# A minibinder against a putative bacterial transcriptional regulator

## The starting design

The target was a putative bacterial transcriptional regulator, possibly a single domain of it. All structures and binding effects described here were computed, and none was measured.

Target sequence: MKDGEPCLLNQNNPSRETLDLIADKWAVLVIFALREGERRFAQLHRDIEGITQKMLIQTLRGMERDGLVERKVYPVIPPKVEYRLSPLGLSLKPLLALISDWSKANLKKVHAARQRYDRARKKDAG

Starting binder sequence: GKLSFEEIVEKLQDSIDDFIELIEFSDDKEKNKKQLKKLFKEFRKIYSLEENYKFFFEEDENGEVIFYIKNKNGKMAVLSSVKLN

Predicted structure:
């Protein structure tokens, strides 16, 4: 990298777009659901608890546009649609694994801090 | 062998999900319903459904359309709940 690459704190740094990609929890969950290979759209919808059909479609279309997933439509009746991670999408797995590891190690600390904060506010309220 | 009512429902639910993913519904709800009715006609052929299987549509107050199936014995199940625009 050459000297003078813009800092992430600079609003014009193009690497800020990468933050948008990995901050989308539905996209992260799709990558996780596809970690072992291709899945049928209906299977993704069942496996990712809490996602609506519309949100899953929107998420997958955005990921396809960003080159993270590949969509395959089978020429059969009834129609069948499958998704898989592209090579670019697969390259995100180690990063997401690190995020998951941090969560497993630290979520109890987050909850404890949240509980302390909430107790202080509840005590003030009465 | 022959699929149970529950197995047929699951296959139809999956196929409807995939079909909705394929089709970008328009703002015209009646056109969207027509597309789904055509899909149900194909389901009858593919899964060898008896003529006593009937499909129903119900729209709730929020504009969501609920799709049901009923067999000849009166057993009913929800196939999908979707906003058709």
């Amino acid at each position: 990298m050459k000297d003078g690459e813009p800092c992430l704190l600079n609003q014009n740094n193009p690497s800020r777009e990468t933050l948008d990609l990995i901050a989308d929890k539905w996209a992260v969950l799709v990558i996780f659901a596809l970690r072992e290979g291709e899945r049928r759209f209906a299977q993704l919808h069942r496996d990712i608890e809490g996602i609506t059909q519309k949100m899953l479609i929107q998420t997958l279309r955005g990921m396809e546009r960003d080159g993270l997933v590949e969509r395959k439509v089978y020429p059969v009746i009834p129609p069948k649609v499958e998704y898989r991670l592209s090579p670019l999408g697969l390259s995100l797995k180690p990063l997401l694994a690190l995020i998951s590891d941090w969560s497993k190690a630290n979520l109890k600390k987050v909850h404890a801090a949240r509980q302390r904060y909430d107790r202080a506010r509840k005590k003030d309220a009465g | 062998g022959k699929l149970s009512f529950e197995e047929i429902v699951e296959k139809l639910q999956d196929s409807i999900d995939d079909f909705i993913e394929l089709i970008e519904f328009s703002d015209d709800k009646e056109k969207n319903k027509k597309q789904l009715k055509k899909l149900f006609k194909e389901f009858r052929k593919i899964y060898s459904l008896e003529e006593n299987y009937k499909f129903f549509f119900e729209e709730d107050e929020n504009g969501e359309v609920i799709f049901y199936i009923k067999n000849k014995n009166g057993k009913m199940a929800v196939l999908s709940s979707v906003k058709l625009n």

The 85-residue binder lay against the target mainly through helix 1. Its D14, D18 and E21 formed salt bridges with target R46, R40 and R61/R71, respectively, while its D17 hydrogen-bonded to target H45 and Q53. Binder S15, F19 and L22, together with F43 and I46 of helix 2, rested on the target's I77–P79 loop.

Each mutant was made from, and compared with, the best design so far, called the incumbent. Mutations always refer to the binder.

## Helix 1 and its neighbours

The first mutant was E21D/E42S. E21 packed against target F41, I57, V81 and Y83, hydrogen-bonded to Y83 and paired with R61 and R71; E42, in helix 2, only grazed target I77. The pair was a heavy loser for predicted binding and yielded no reliable complex. Aspartate keeps the charge but may be too short to reach these partners, although E42S could have contributed.

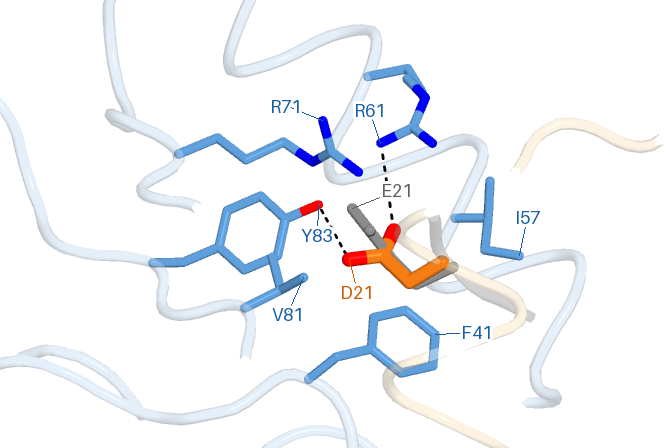
E21D near target F41, R61, R71 and Y83, with the old side chain gray, the new one orange and target residues blue. Here and below, any dashes link polar atoms that lie close in one sampled model; the discussion ignores those that don't recur across predictions.

S15D/F25R changed a serine resting on target P78 and a helix 1 phenylalanine with no stable target contact. Predicted affinity went up, and this mutant became the incumbent. D15 still touched P78 and added a salt bridge to target R40. R25 paired with target E64 and hydrogen-bonded to Y83, despite lying near the like charges of R61 and R71. Either new salt bridge could underlie the gain.

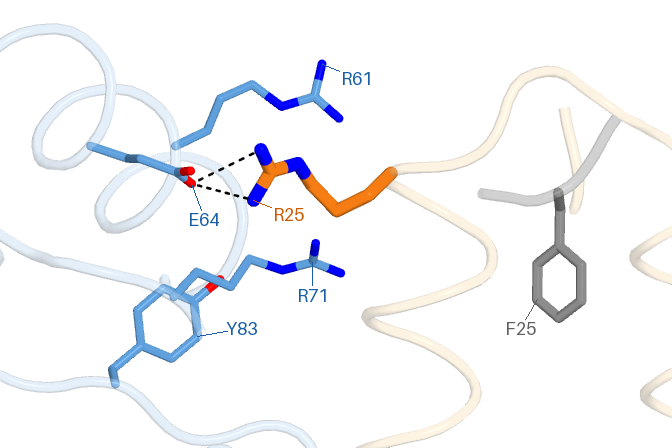
F25R with target R61, E64, R71 and Y83.

D14M replaced an aspartate that packed on target A42 and paired with R46. The mutant was predicted to bind far less strongly than the incumbent, and no dependable pose emerged. Since the mutation stood alone, it pointed to a need for a short, polar side chain here, probably a charged one.

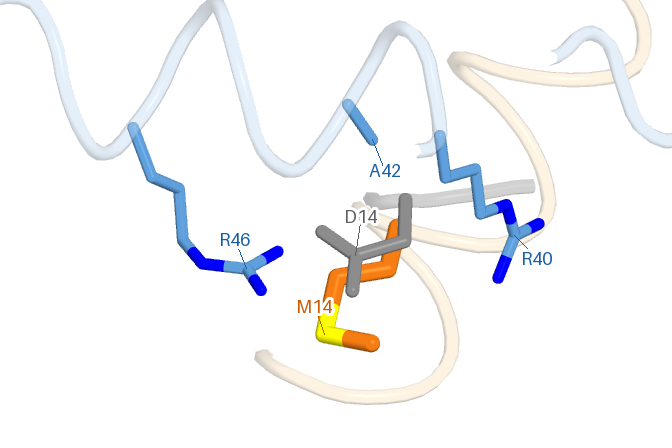
D14M, overlaid on the incumbent's pose, with target R40, A42 and R46.

D15L/V82L altered the aspartate paired with target R40 and a strand 3 valine that brushed target Q53. Versus the incumbent, it bound worse in the model. L15 kept the P78 contact but could not form the salt bridge, and L82 made no lasting contact. Binder D18 and R25 also lost hydrogen bonds to target V81 and Y83. The missing charge was a plausible cause.

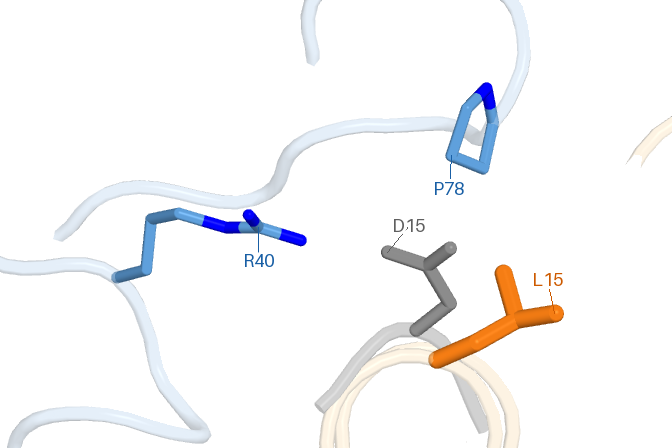
D15L with target R40 and P78.

D14Q/R25W replaced the binder's partners for target R46 and E64. It came out a loser for predicted binding. Q14 still packed on target A42, and W25 lay against target K54, but both salt bridges were gone. Glutamine, unlike methionine, was compatible with a defined complex, perhaps because it is polar; the cost could not be divided between the mutations.

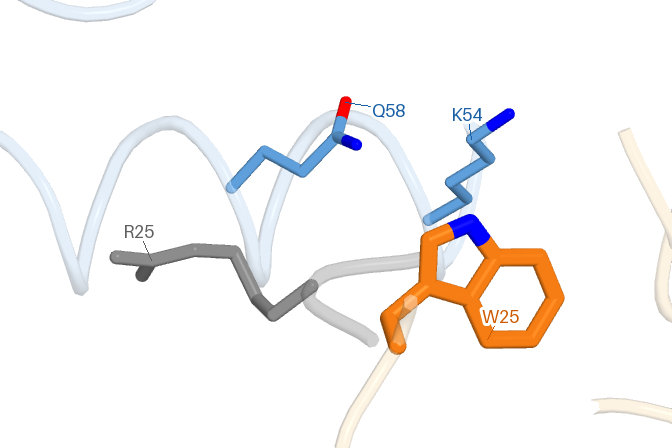
R25W with target K54 and Q58.

D15E/F19Y lengthened the acid facing target R40 and added a hydroxyl to the ring on target P79. Predicted affinity went down. E15 and Y19 made the same contacts as their predecessors, so the contacts did not explain the decline.

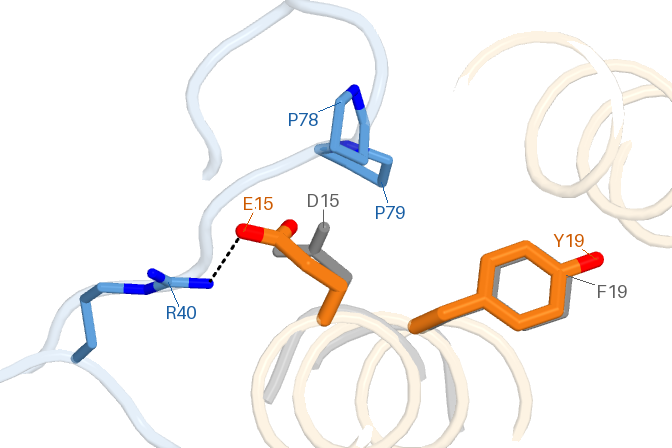
D15E/F19Y with target R40, P78 and P79.

In D18S/R25A, the outgoing aspartate paired with target R40 and hydrogen-bonded to the backbone of A42 and V81, while the arginine paired with target E64. Modelled binding was far weaker than the incumbent's, with no credible pose. R25 had been absent from other well-defined complexes, which cast suspicion on D18S. Serine probably could not replace a carboxylate held by both an arginine and the target backbone.

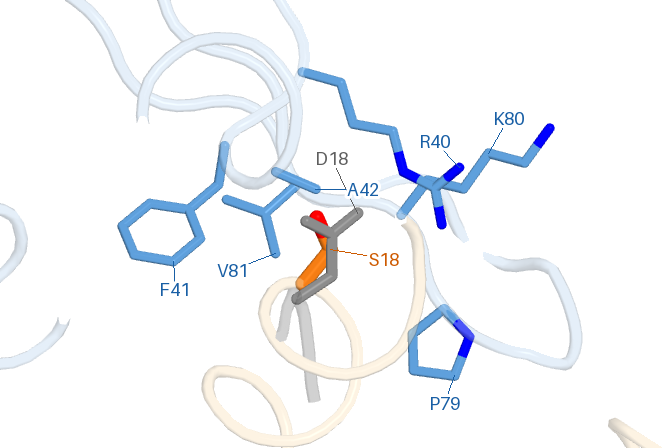
D18S, overlaid on the incumbent's pose, with target R40, A42 and V81.

E10Q/D14F changed two helix 1 acids near target R46, which E10 barely reached and D14 held in a salt bridge. Relative to the incumbent, it was predicted to bind much worse and could not be placed reliably. The result echoed D14M, again suggesting that a large hydrophobe suited position 14 poorly, though E10Q was not tested alone.

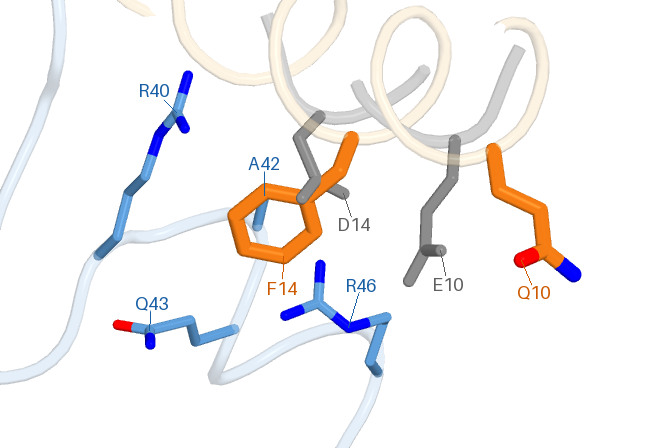
E10Q/D14F, overlaid on the incumbent's pose, with target R40, A42, Q43 and R46.

## The hydrophobic patch and the interface rim

L22I changed the leucine packed against target V73, P79 and V81. It was a winner for predicted binding and became the incumbent. I22 touched the same residues, while binder F43 lost contact with target P78. The β-branched side chain may have fitted this nonpolar patch more closely, but the contacts alone did not account for the gain.

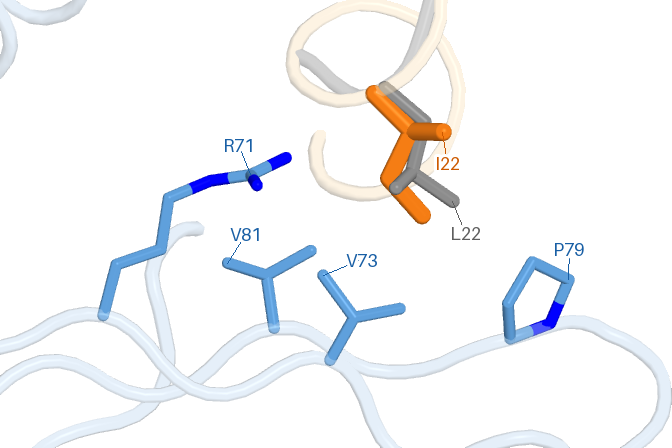
L22I with target R71, V73, P79 and V81.

E24L/I46W replaced a helix 1 glutamate, which touched target I57 and shared a backbone hydrogen bond with R61, and the helix 2 isoleucine on target P78. Predicted affinity stayed about the same, and the incumbent was kept. L24 still packed on I57, W46 reached target I77 as well as P78, and binder D27 paired with R61. These gains may have been offset by losses, including the packing of binder E21 on target Y83.

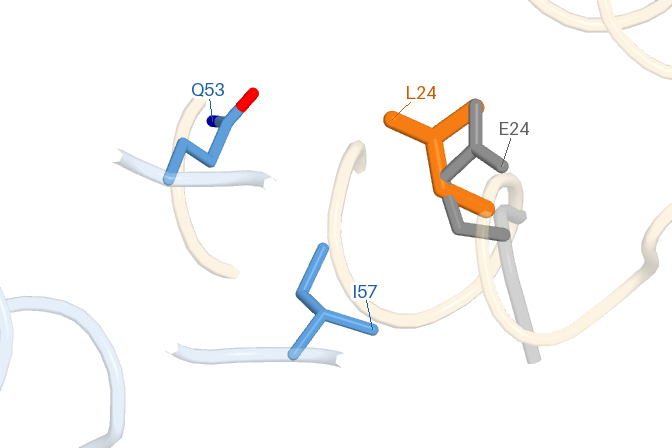
E24L with target Q53 and I57.

E10V/E24R changed E10, which in this incumbent formed a salt bridge with target R46, and E24 beside target I57 and R61. The mutant was expected to bind much less strongly than the incumbent, and its placement was uncertain. Since leucine had been tolerated at position 24, repulsion between R24 and target R61 was a plausible cause, as was the loss of the acid at position 10.

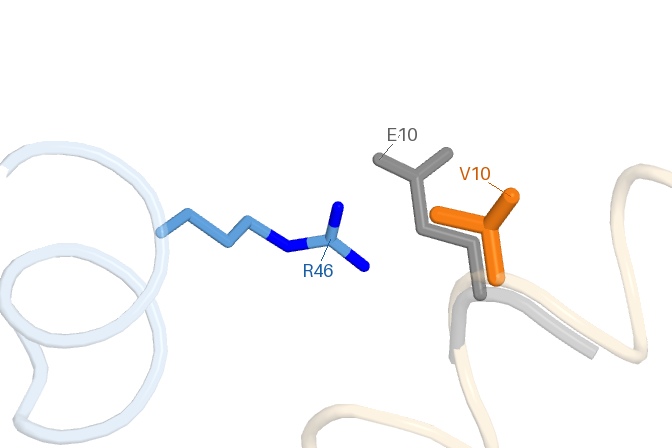
E10V, overlaid on the incumbent's pose, with target R46.

I46W/M76E revisited the isoleucine on target P78 and changed a strand 3 methionine that made no regular target contact. Versus the incumbent, it bound about equally well in the model and was not retained. Neither new side chain touched the target consistently. Tryptophan had now been tolerated both in and out of contact, suggesting that position 46 contributed little.

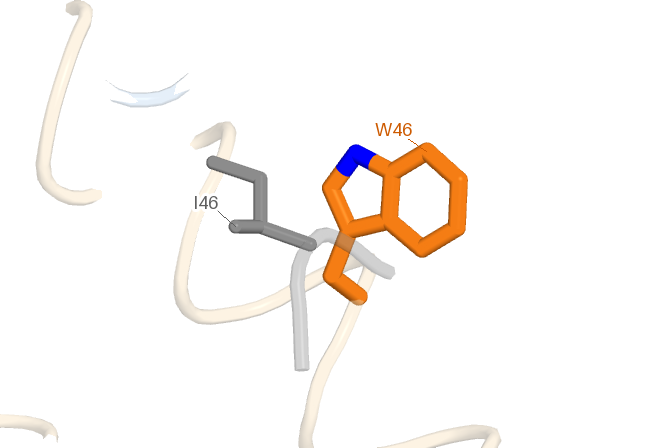
I46W, with no target residue near enough to be drawn.

## The acidic centre of helix 1

D14E/E21R lengthened the aspartate paired with target R46 and reversed the charge of the glutamate held by target R71 and Y83. This was a heavy loser for predicted binding, with no trustworthy complex. R21 would bring a positive charge toward R71, the likelier problem, although the longer acid at position 14 may also have fitted badly.

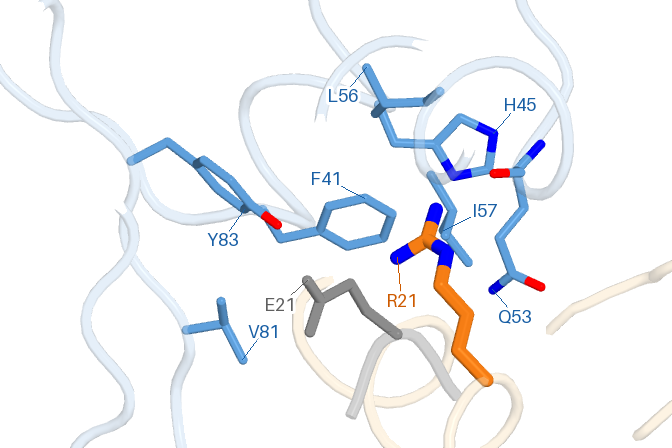
E21R, overlaid on the incumbent's pose, with target F41, I57, V81 and Y83.

D17E/E21Q altered the aspartate hydrogen-bonded to target H45 and Q53, along with the same glutamate at R71 and Y83. Predicted affinity fell. E17 kept the bond to Q53 but lost H45. Q21 still packed on target F41 and V81 and made a backbone hydrogen bond with R71, but the salt bridge and the Y83 bond disappeared. Even conservative changes thus appeared to loosen this polar network.

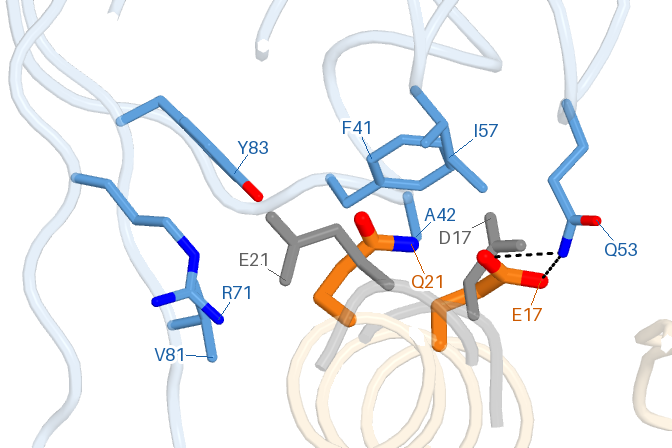
D17E/E21Q with target F41, A42, Q53, R71 and Y83.

D17L/D18R replaced the adjacent aspartates that engaged target H45 and Q53, and target R40 and the nearby backbone, respectively. Computed binding was far weaker than the incumbent's, and no convincing pose was found. Leucine's side chain cannot hydrogen-bond, and arginine would face target R40 with a like charge, so either could have been responsible.

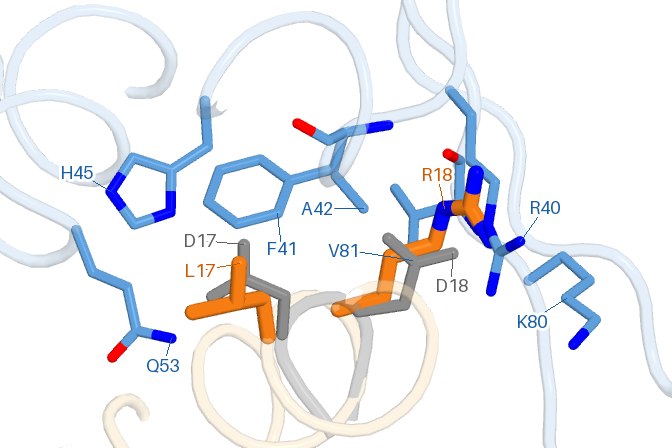
D17L/D18R, overlaid on the incumbent's pose, with target R40, H45, Q53 and V81.

E21K/I46F changed the glutamate paired with target R71 and the isoleucine on target P78. Against the incumbent, it was predicted to bind far worse, without a well-defined complex. Position 46 had accepted the larger tryptophan, so the lysine was the likelier cause. Every mutant that shortened, neutralized or reversed E21 had fared worse, consistent with a need for both its length and its charge.

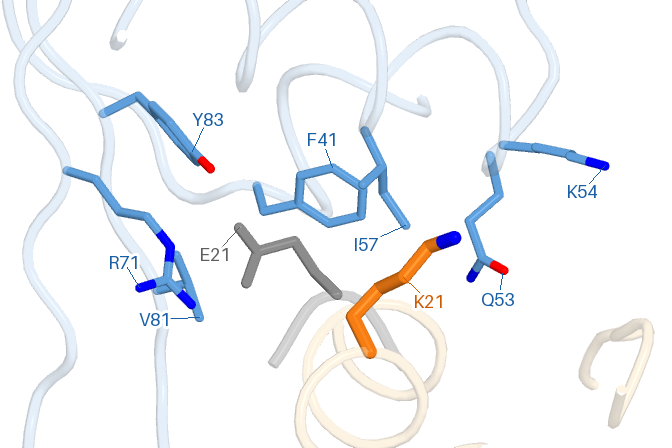
E21K, overlaid on the incumbent's pose, with target F41, I57, R71 and Y83.

## Positions outside the contact face

K31E reversed the charge of a helix 2 lysine that had no persistent target contact. It was roughly neutral for predicted binding, and the incumbent stood. E31 also stayed clear of the target. Binder E42 and F43 gained contacts with target I77 and P78, apparently to little effect.

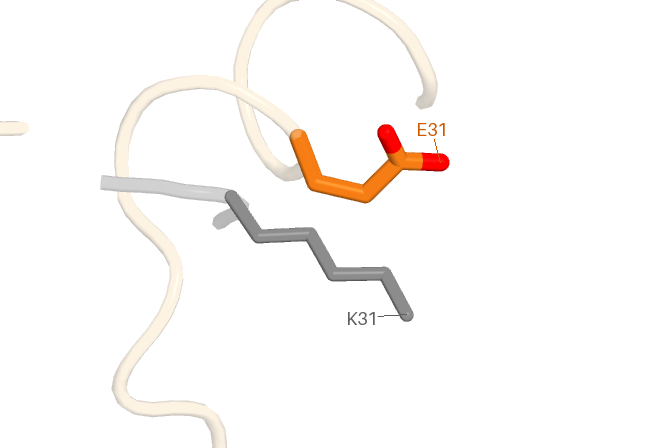
K31E, with no target residue within drawing range.

K31E/F67I combined that mutation with one in strand 2, where F67 likewise lay off the interface. Predicted affinity rose, and the pair was carried forward as the incumbent. Neither new residue contacted the target steadily. Binder E42 touched target I77, but had also done so with K31E alone. The comparison implicated F67I, by itself or together with K31E, perhaps through the binder's own packing; the contacts offered no explanation.

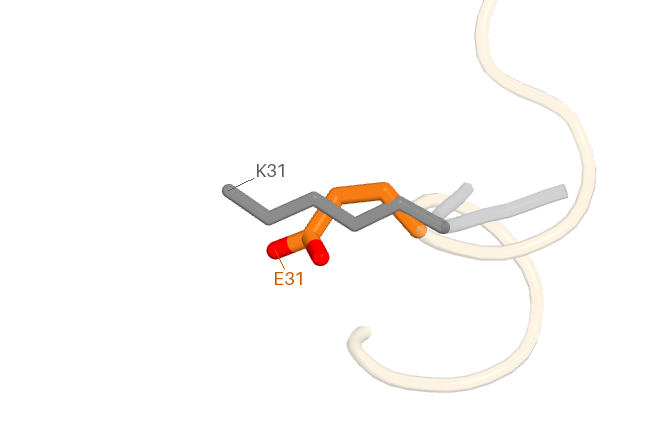
K31E in the K31E/F67I mutant, with no target residue close enough to show.

F55L/S80V changed residues in strands 1 and 3, neither in regular contact with the target. The mutant was predicted to bind less strongly than the incumbent. Both positions remained off the interface, and binder E42 lost its contact with target I77. That small change hardly explained the result, and an indirect effect on the fold was possible.

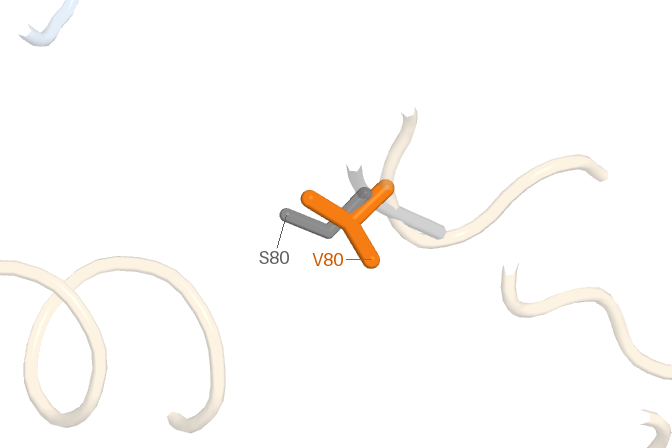
S80V, with no target residue nearby to draw.

## The resulting design and its interface

The best design overall carried S15D/L22I/F25R/K31E/F67I. It was predicted to bind far better than the starting design, through a confidently modelled interface.

Final binder sequence: GKLSFEEIVEKLQDDIDDFIEIIERSDDKEENKKQLKKLFKEFRKIYSLEENYKFFFEEDENGEVIIYIKNKNGKMAVLSSVKLN

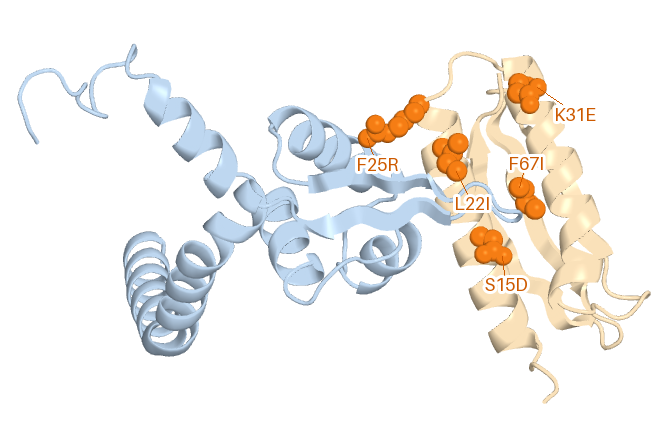
The final complex, with the target pale blue, the binder pale orange and side chains that differ from the start as orange spheres.

The predictions favored a binder that presented an acidic helix to this arginine-rich surface. Aspartate was preferred at position 14 for target R46, at 17 for H45 and Q53, and at 18 for R40 and the backbone of A42 and V81. Position 21 called for glutamate, long enough to pack on target F41 and V81 while reaching R71 and Y83. Binder D15 and R25 added favorable-looking pairings with target R40 and E64, and isoleucine surpassed leucine at position 22, against target V73, P79 and V81. Apart from those at 14 and 22, these preferences rested on paired mutations.

The predictions disfavored hydrophobes in place of the helix 1 aspartates, positive charges at 18, 21 or 24, and changes in the length of the central acids. Extra bulk at position 46 brought no evident benefit. Residues off the interface also mattered, with isoleucine favored at 67 alongside E31, for reasons the contacts did not reveal.